# An antibody meets an anti-sigma factor antagonist

The target is a bacterial anti-sigma factor antagonist. The site of interest combines a loop and two neighboring helical stretches.

Target sequence: MALKMTNREVDGVSVVALDGRIVLGEESNALREKVKGLISAGKKKIVLNMDNVTFIDSAGLGTLVAAHHSAKSQGAGLRLCHLGSKFQEVLQITKLMTVFDVYNTEAEAVASFSK

The binder is an antibody Fv. Its heavy and light chain residues carry the prefixes H: and L:, numbered sequentially along each chain, while target residues have no prefix.

Starting design: VH: QVQLQQSGPGLVKPSQTLSLTCAISGDSVGADGSANNWIRQSPSRGLEWLGRILYFFRWRNDYALSVKSRITINPDTSKNQFSLQLNSVTPEDTAVYYCARLLLNIESRQEIWGQGTLVTVSS VL: DIQMTQSPSSLSASVGDRVTITCRASQTVSSSLAWYQQKPGKAPKLLIYAADNLESGVPSRFSGSGSGTDFTLTISSLQPEDFATYYCQQRYNYYTFGQGTKVEIK

Co-folded model of the target and the binder:
Amino acid sequence: MALKMTNREVDGVSVVALDGRIVLGEESNALREKVKGLISAGKKKIVLNMDNVTFIDSAGLGTLVAAHHSAKSQGAGLRLCHLGSKFQEVLQITKLMTVFDVYNTEAEAVASFSK
Amino acid sequence: QVQLQQSGPGLVKPSQTLSLTCAISGDSVGADGSANNWIRQSPSRGLEWLGRILYFFRWRNDYALSVKSRITINPDTSKNQFSLQLNSVTPEDTAVYYCARLLLNIESRQEIWGQGTLVTVSS
Amino acid sequence: DIQMTQSPSSLSASVGDRVTITCRASQTVSSSLAWYQQKPGKAPKLLIYAADNLESGVPSRFSGSGSGTDFTLTISSLQPEDFATYYCQQRYNYYTFGQGTKVEIK
Repeated sequence: MALKMTNREVDGVSVVALDGRIVLGEESNALREKVKGLISAGKKKIVLNMDNVTFIDSAGLGTLVAAHHSAKSQGAGLRLCHLGSKFQEVLQITKLMTVFDVYNTEAEAVASFSK
Repeated sequence: QVQLQQSGPGLVKPSQTLSLTCAISGDSVGADGSANNWIRQSPSRGLEWLGRILYFFRWRNDYALSVKSRITINPDTSKNQFSLQLNSVTPEDTAVYYCARLLLNIESRQEIWGQGTLVTVSS
Repeated sequence: DIQMTQSPSSLSASVGDRVTITCRASQTVSSSLAWYQQKPGKAPKLLIYAADNLESGVPSRFSGSGSGTDFTLTISSLQPEDFATYYCQQRYNYYTFGQGTKVEIK
């Protein structure tokens, strides 16, 4: 599996550092289950740190969209941070930039839950 | 290694349709996260983006407003190509036409351009 | 329509000089700005993407800066192979190119 996920707690926020590829198959399934598992464990404030994401296909993007909506429907929040320039371009081309709550830094994403 | 090879006529009569083809080797035209573009260059207009086609969940087209009423860009997955059709051309459409493939994925950093095709619109 | 205006239209410089080219957008393009180099008879070549990221294989003497509406391409020490025309391109809303800056080496 070409995706590594590392969990941390920061000021009551679950931060998942994503490293590698978010693609069709095991990687997308694992990401889906990670978010679902955090919500099931009562974690309502989730940040995905994208700093080390090197590749995302349409299935991976769809998984992120589904995770965002799933979190929102269960009273949880999902934030993305540290998007690379090419991933930002993908969001603009697909018109999905406004779907996600996106932040430049992890600190800003974590702080967004304190408003 | 990904390469783009352009083909099509270099002379087109006014009011006819300009048609060009860009063949892709080393990757699929429908490769996820790839955008296939047409750009032209002339002394009077400089570099001008015309439009693109890409596959992301489904085939998607975007066209520059200036040519939107006259342009069509299509994929051909069986030949691994994408095309440009520009209807009702005038001499102002005379330019060097480029195809360009922009990979949207972080792992692939190299933007690839075709060699260019001079298309002259003249009687 | 986002208009891109480059300055200057042309310049002459000596090998080793620091060269600065500017690009202004008619409205914000955030950091979605690319720089291209074009030599006669060739397709444009991407140098810089997302305002300040160096494309693979491009010499480190090239750098980009800016955000919003004002952007700069800098060549820290001009080399003989750097004579070319340089274009900025916004990628914020579709794509629009600047009119170009021709760099001539004395």

Every structure and binding outcome here comes from computation, with nothing measured. Each variant is built on the working design, the best so far, and compared with it.

## The CDR-H2 loop

Set against the starting design, the H:F57G variant is a stronger predicted binder. The start has no reliable pose, but now the complex settles, with the backbone of H:Gly57 hydrogen bonding to Ser58. Removing the ring may let the loop approach more closely. This becomes the working design.

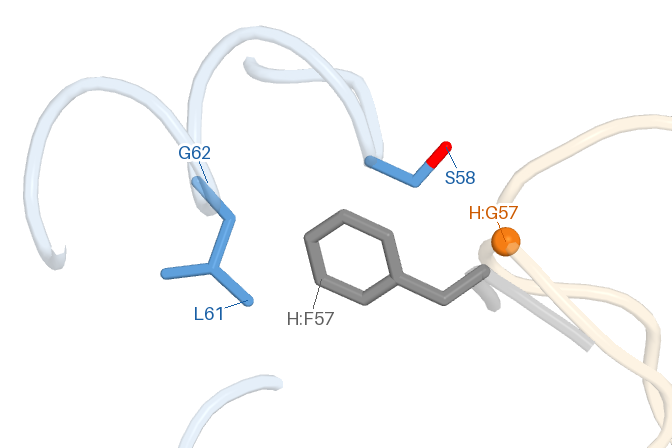
H:F57G near Ser58, Leu61 and Gly62, with the old side chain in gray, the new one in orange and target residues in blue. In every panel, a dashed line is a polar contact in that particular model; the text counts only contacts that most of the models share.

For H:F56A, the prediction is greatly weakened binding. H:Phe56 lies against Asp57, Ser58, Leu61, Val90 and Thr94, and with alanine the model no longer places the antibody convincingly. The ring appears to anchor this design on a partly hydrophobic patch, so it stays.

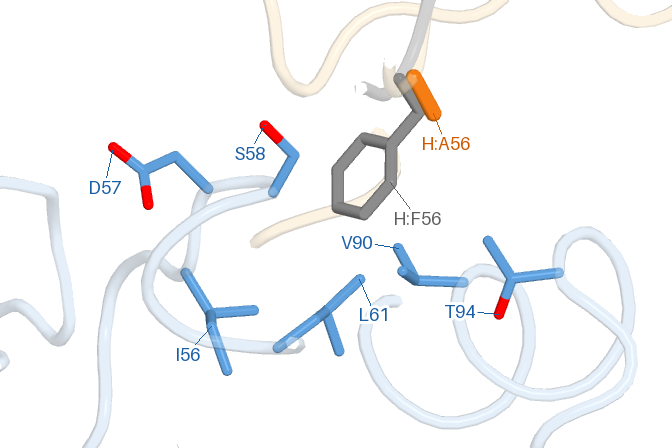
H:F56A with Ile56, Asp57, Ser58, Leu61, Val90 and Thr94.

Carrying H:L54I, the binder is essentially unchanged in predicted binding. Both isomers rest on Ile93, which seems to accept either shape, although H:Leu104 loses contact with Val90. Leucine is retained.

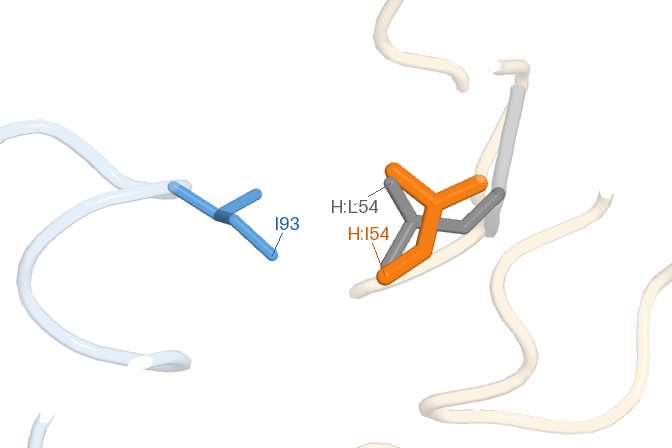
H:L54I beside Ile93.

## Around CDR-H1 and CDR-H3

H:G33L registers as a possible affinity gain in the model. Glycine makes no consistent contact, whereas leucine reaches Asp57, Leu61 and Val90, plausibly burying exposed hydrophobic surface. Its neighbors adjust: H:Phe56 gives up Asp57 and Val90 for Leu96, and H:Arg60 stops packing against Thr94. H:Leu33 joins the working design.

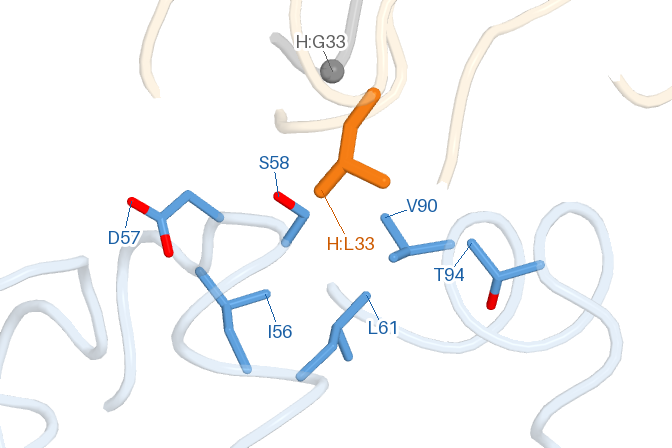
H:G33L with Ile56, Asp57, Ser58, Leu61, Val90 and Thr94.

Adding H:N105S is expected to make little difference to binding. Either small polar residue sits against Phe55. Elsewhere in CDR-H3, H:Ile106 trades Lys86 for Ile56 and H:Glu107 meets Thr54, apparently an even exchange. The substitution is set aside.

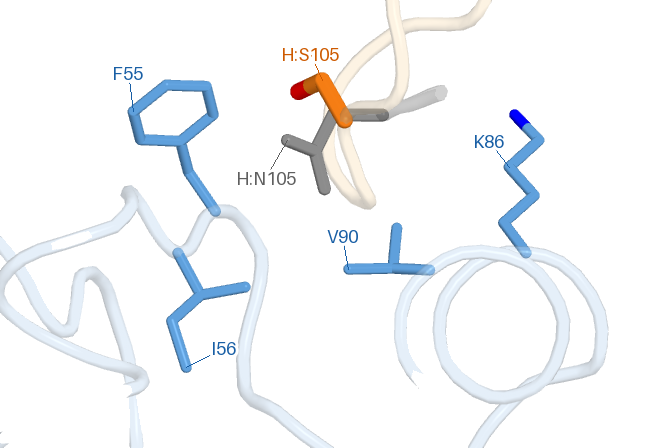
H:N105S with Phe55, Ile56, Lys86 and Val90.

It would seem that H:D32M leaves predicted affinity far lower. In CDR-H1, H:Asp32 hydrogen bonds to both the side chain and backbone of Ser58, despite sitting near the like-charged Asp57. Methionine only grazes Ser58, and L:Tyr95 loses its hydrogen bond to Glu89. A long, nonpolar side chain may fit poorly in this polar spot. Aspartate stays.

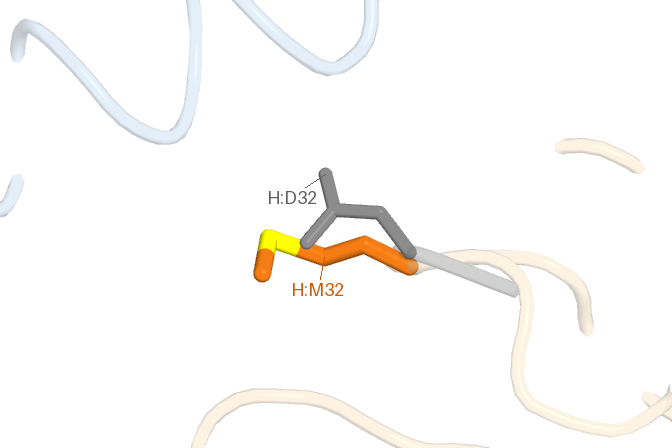
H:D32M, with the old binder overlaid on the new pose and no target residue close enough to draw.

The variant combining H:L33E and L:N93V is a weaker predicted binder than the working design. Glutamate keeps only the contact with Asp57, another acid, and abandons Leu61 and Val90. H:Phe56 moves back from Leu96 to Val90, and H:Asp32 no longer packs against Ser58. In CDR-L3, valine brushes Gln92 where asparagine had no steady partner. The lost hydrophobic packing is a likely cause, but the two effects cannot be separated. Neither substitution is kept.

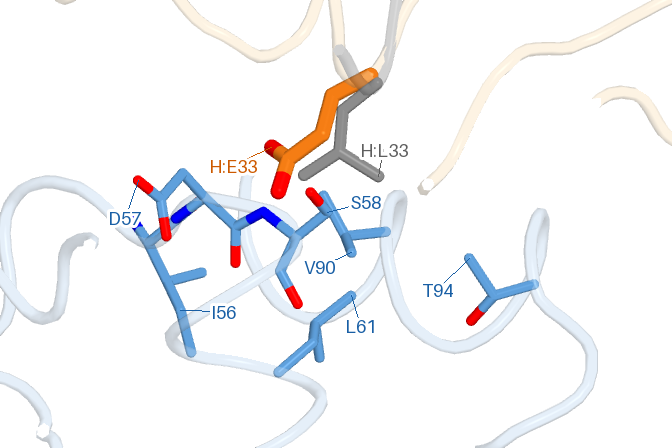
H:L33E with Ile56, Asp57, Ser58, Leu61, Val90 and Thr94.

## The light chain and the heavy loops

For L:S32I together with L:E55L, the prediction is improved binding. In CDR-L1, serine only skims Ser85 and Gln88, while isoleucine settles against Gln88, Glu89 and Gln92. These polar residues have carbon stems that a hydrophobic side chain can cover. L:Asn53 gains contact with Lys86 and L:Tyr92 with Gln92, while the H:Leu54–Ile93 contact and the L:Tyr95–Glu89 hydrogen bond disappear.

Neither L:Glu55 nor L:Leu55, in CDR-L2, touches the target consistently. Isoleucine offers the more visible explanation, but neither change is tested alone, and both carry forward.

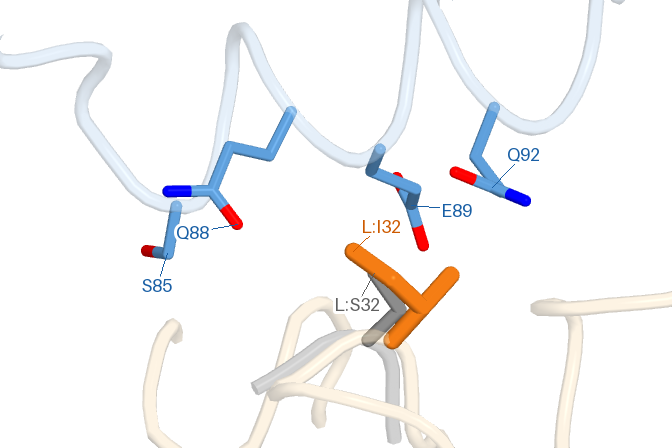
L:S32I with Ser85, Gln88, Glu89 and Gln92, the old binder overlaid on the new pose.

Carrying H:L33Q, the binder is impaired in predicted binding. Leucine at this stage packs against Asp57, Ser58 and Leu61. Glutamine exchanges all that for a hydrogen bond to the Ile56 backbone, and L:Arg91 gains contact with Glu89. A polar bond seems poor payment for the lost packing, so leucine remains.

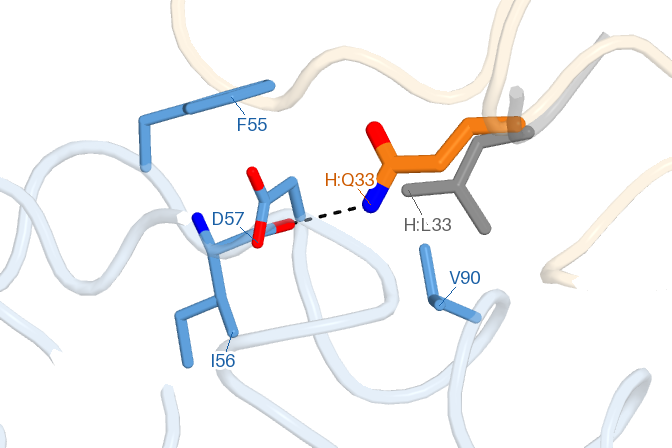
H:L33Q with Phe55, Ile56, Asp57 and Val90, the old binder overlaid on the new pose.

H:L104I shows up as a possible affinity loss in the model. This CDR-H3 leucine rests on Ile93, but isoleucine leaves it and just grazes Lys86. The H:Arg109–Glu89 salt bridge and the L:Asn53–Lys86 contact also go, though H:Glu107 gains a hydrogen bond to Thr54. Branching nearer the backbone may shift the loop. Leucine is kept.

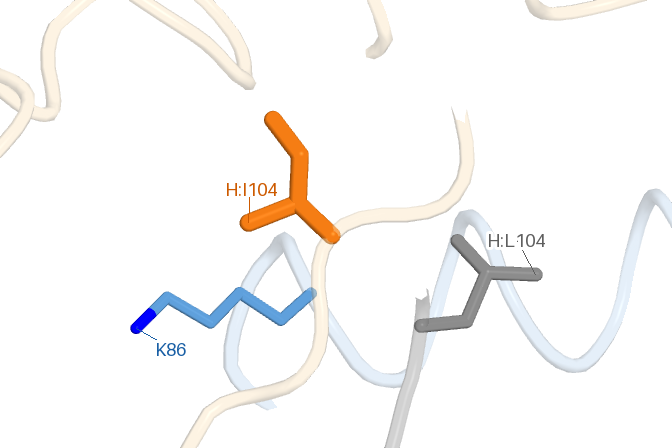
H:L104I near Lys86, the old binder overlaid on the new pose.

Adding H:E107D should leave binding about the same, by the model's estimate. Glutamate forms a salt bridge with Arg21 and leans on Phe55. The shorter aspartate loses the bridge but keeps Phe55, and adds packing and a backbone-to-backbone hydrogen bond with Thr54. These changes may cancel out, and glutamate stays.

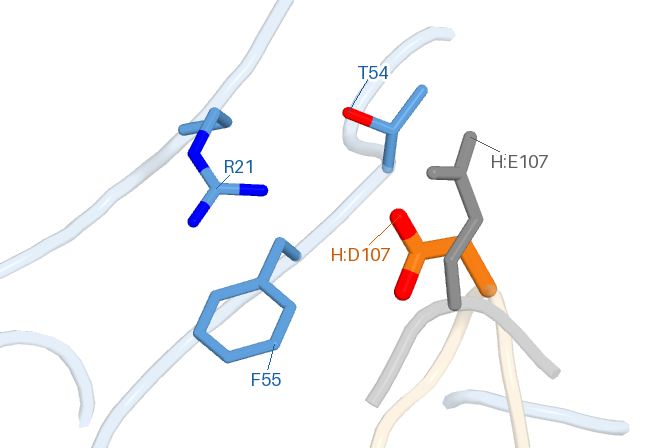
H:E107D with Arg21, Thr54 and Phe55, the old binder overlaid on the new pose.

## CDR-H1, CDR-H2 and CDR-L3

Together, H:L33N and H:L54H appear to leave predicted affinity much lower. Like glutamine, asparagine swaps leucine's packing for a hydrogen bond to the Ile56 backbone. Meanwhile H:Leu54, now resting on Thr94, becomes a histidine that scarcely reaches Ile93 or Thr94. Both positions lose nonpolar contact, though their shares of the damage are unknown. The pair is dropped.

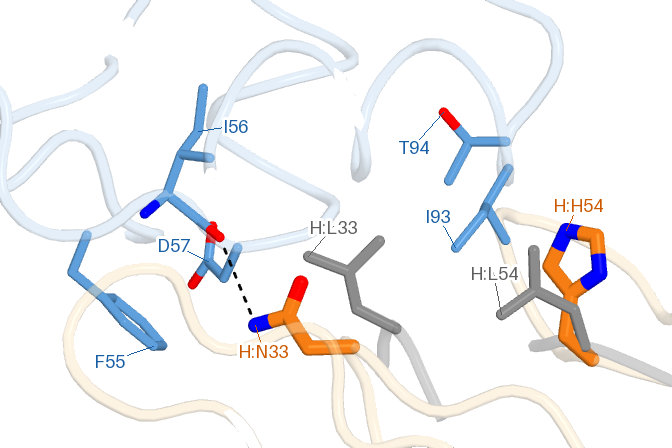
H:L33N and H:L54H with Phe55, Ile56, Asp57, Ile93 and Thr94, the old binder overlaid on the new pose.

Set against the working design, the H:D32N variant is a roughly equivalent predicted binder. Asparagine loses aspartate's hydrogen bond to Ser58 and touches it only lightly. That bond alone is therefore unlikely to explain the methionine result, and compact size and polarity may matter more. Aspartate is retained.

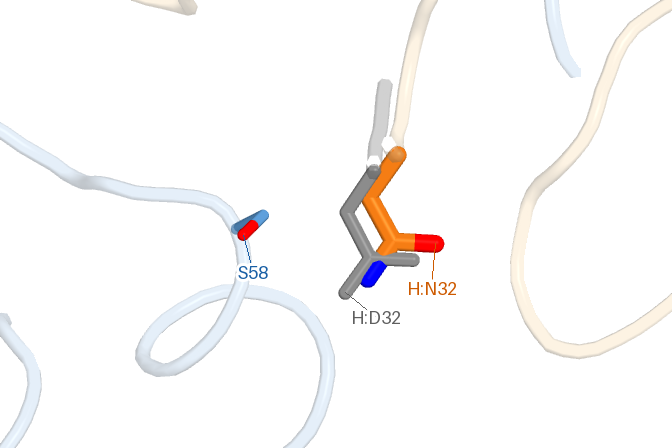
H:D32N beside Ser58.

For L:Y92G, the prediction is much the same binding as before. This CDR-L3 tyrosine packs against Gln92 and hydrogen bonds to it through the backbone. Glycine keeps only a faint contact, while H:Glu107 gains a hydrogen bond to Thr54. The ring seems dispensable, but with no gain, the working design stands.

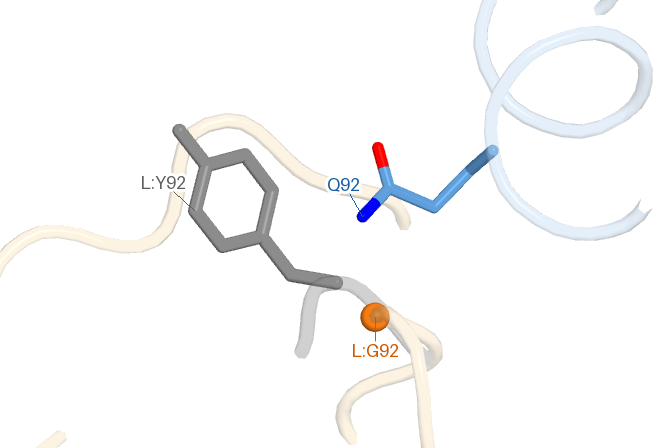
L:Y92G beside Gln92.

Carrying H:F56A, the current working design is improved in predicted binding. Phenylalanine's contacts with Ser58, Leu61 and Leu96 shrink to a light touch on Ser58, and H:Glu107 gains a salt bridge to Lys86. This same substitution earlier cost the antibody its pose. Since then, H:Leu33 has arrived on the same patch and the light chain has gained contacts, so the ring may no longer be needed as an anchor. The lost contacts do not themselves explain the gain. Alanine is kept.

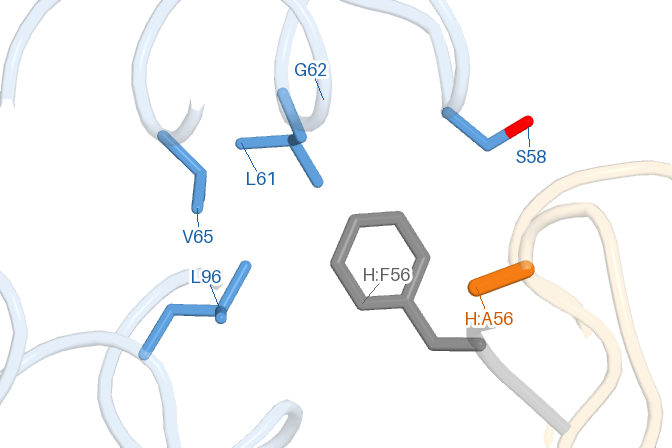
H:F56A with Ser58, Leu61, Gly62, Val65 and Leu96.

## What the target wants

The best design carries H:G33L, H:F56A, H:F57G, L:S32I and L:E55L. It is predicted to bind far better than the start, with a confidently modelled interface.

Final design: VH: QVQLQQSGPGLVKPSQTLSLTCAISGDSVGADLSANNWIRQSPSRGLEWLGRILYAGRWRNDYALSVKSRITINPDTSKNQFSLQLNSVTPEDTAVYYCARLLLNIESRQEIWGQGTLVTVSS VL: DIQMTQSPSSLSASVGDRVTITCRASQTVSSILAWYQQKPGKAPKLLIYAADNLLSGVPSRFSGSGSGTDFTLTISSLQPEDFATYYCQQRYNYYTFGQGTKVEIK

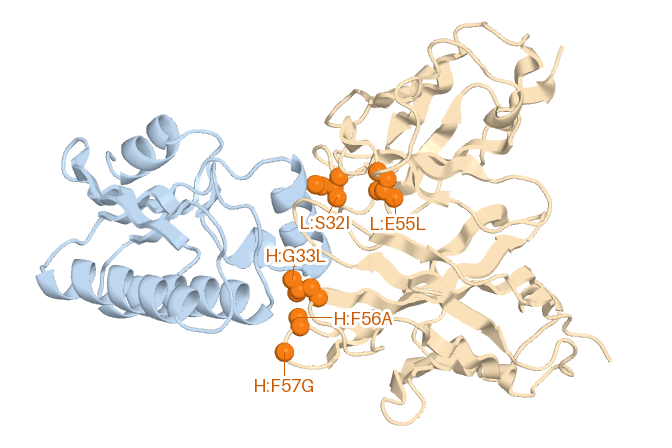
The final complex, with the target in pale blue, the binder in pale orange and side chains that differ from the start as orange spheres.

The predictions favor aliphatic side chains at the main packing positions: H:Leu33 against Asp57, Ser58 and Leu61, and H:Leu104 against Val90 and Ile93. L:Ile32, introduced alongside L:Leu55, covers Gln88, Glu89 and Gln92. H:Leu54 rests on Thr94, and H:Ile106 spans Thr54 to Ile56 as well as Lys86 and Phe87.

Near Ser58, they favor compact residues: aspartate or asparagine at H:32, glycine at H:57 and, once the other anchors are present, alanine at H:56.

The modelled interface also pairs opposite charges. H:Arg109 and L:Arg91 meet Glu89, H:Glu107 meets Lys86, and H:Asp62 meets Lys95, although most of these binder residues are never varied. H:105, H:107 and L:92 tolerate the smaller replacements tried.

The predictions argue against polar or charged residues at H:33, methionine at H:32, isoleucine at H:104, and removing the H:56 ring before the rest of the interface can hold the pose.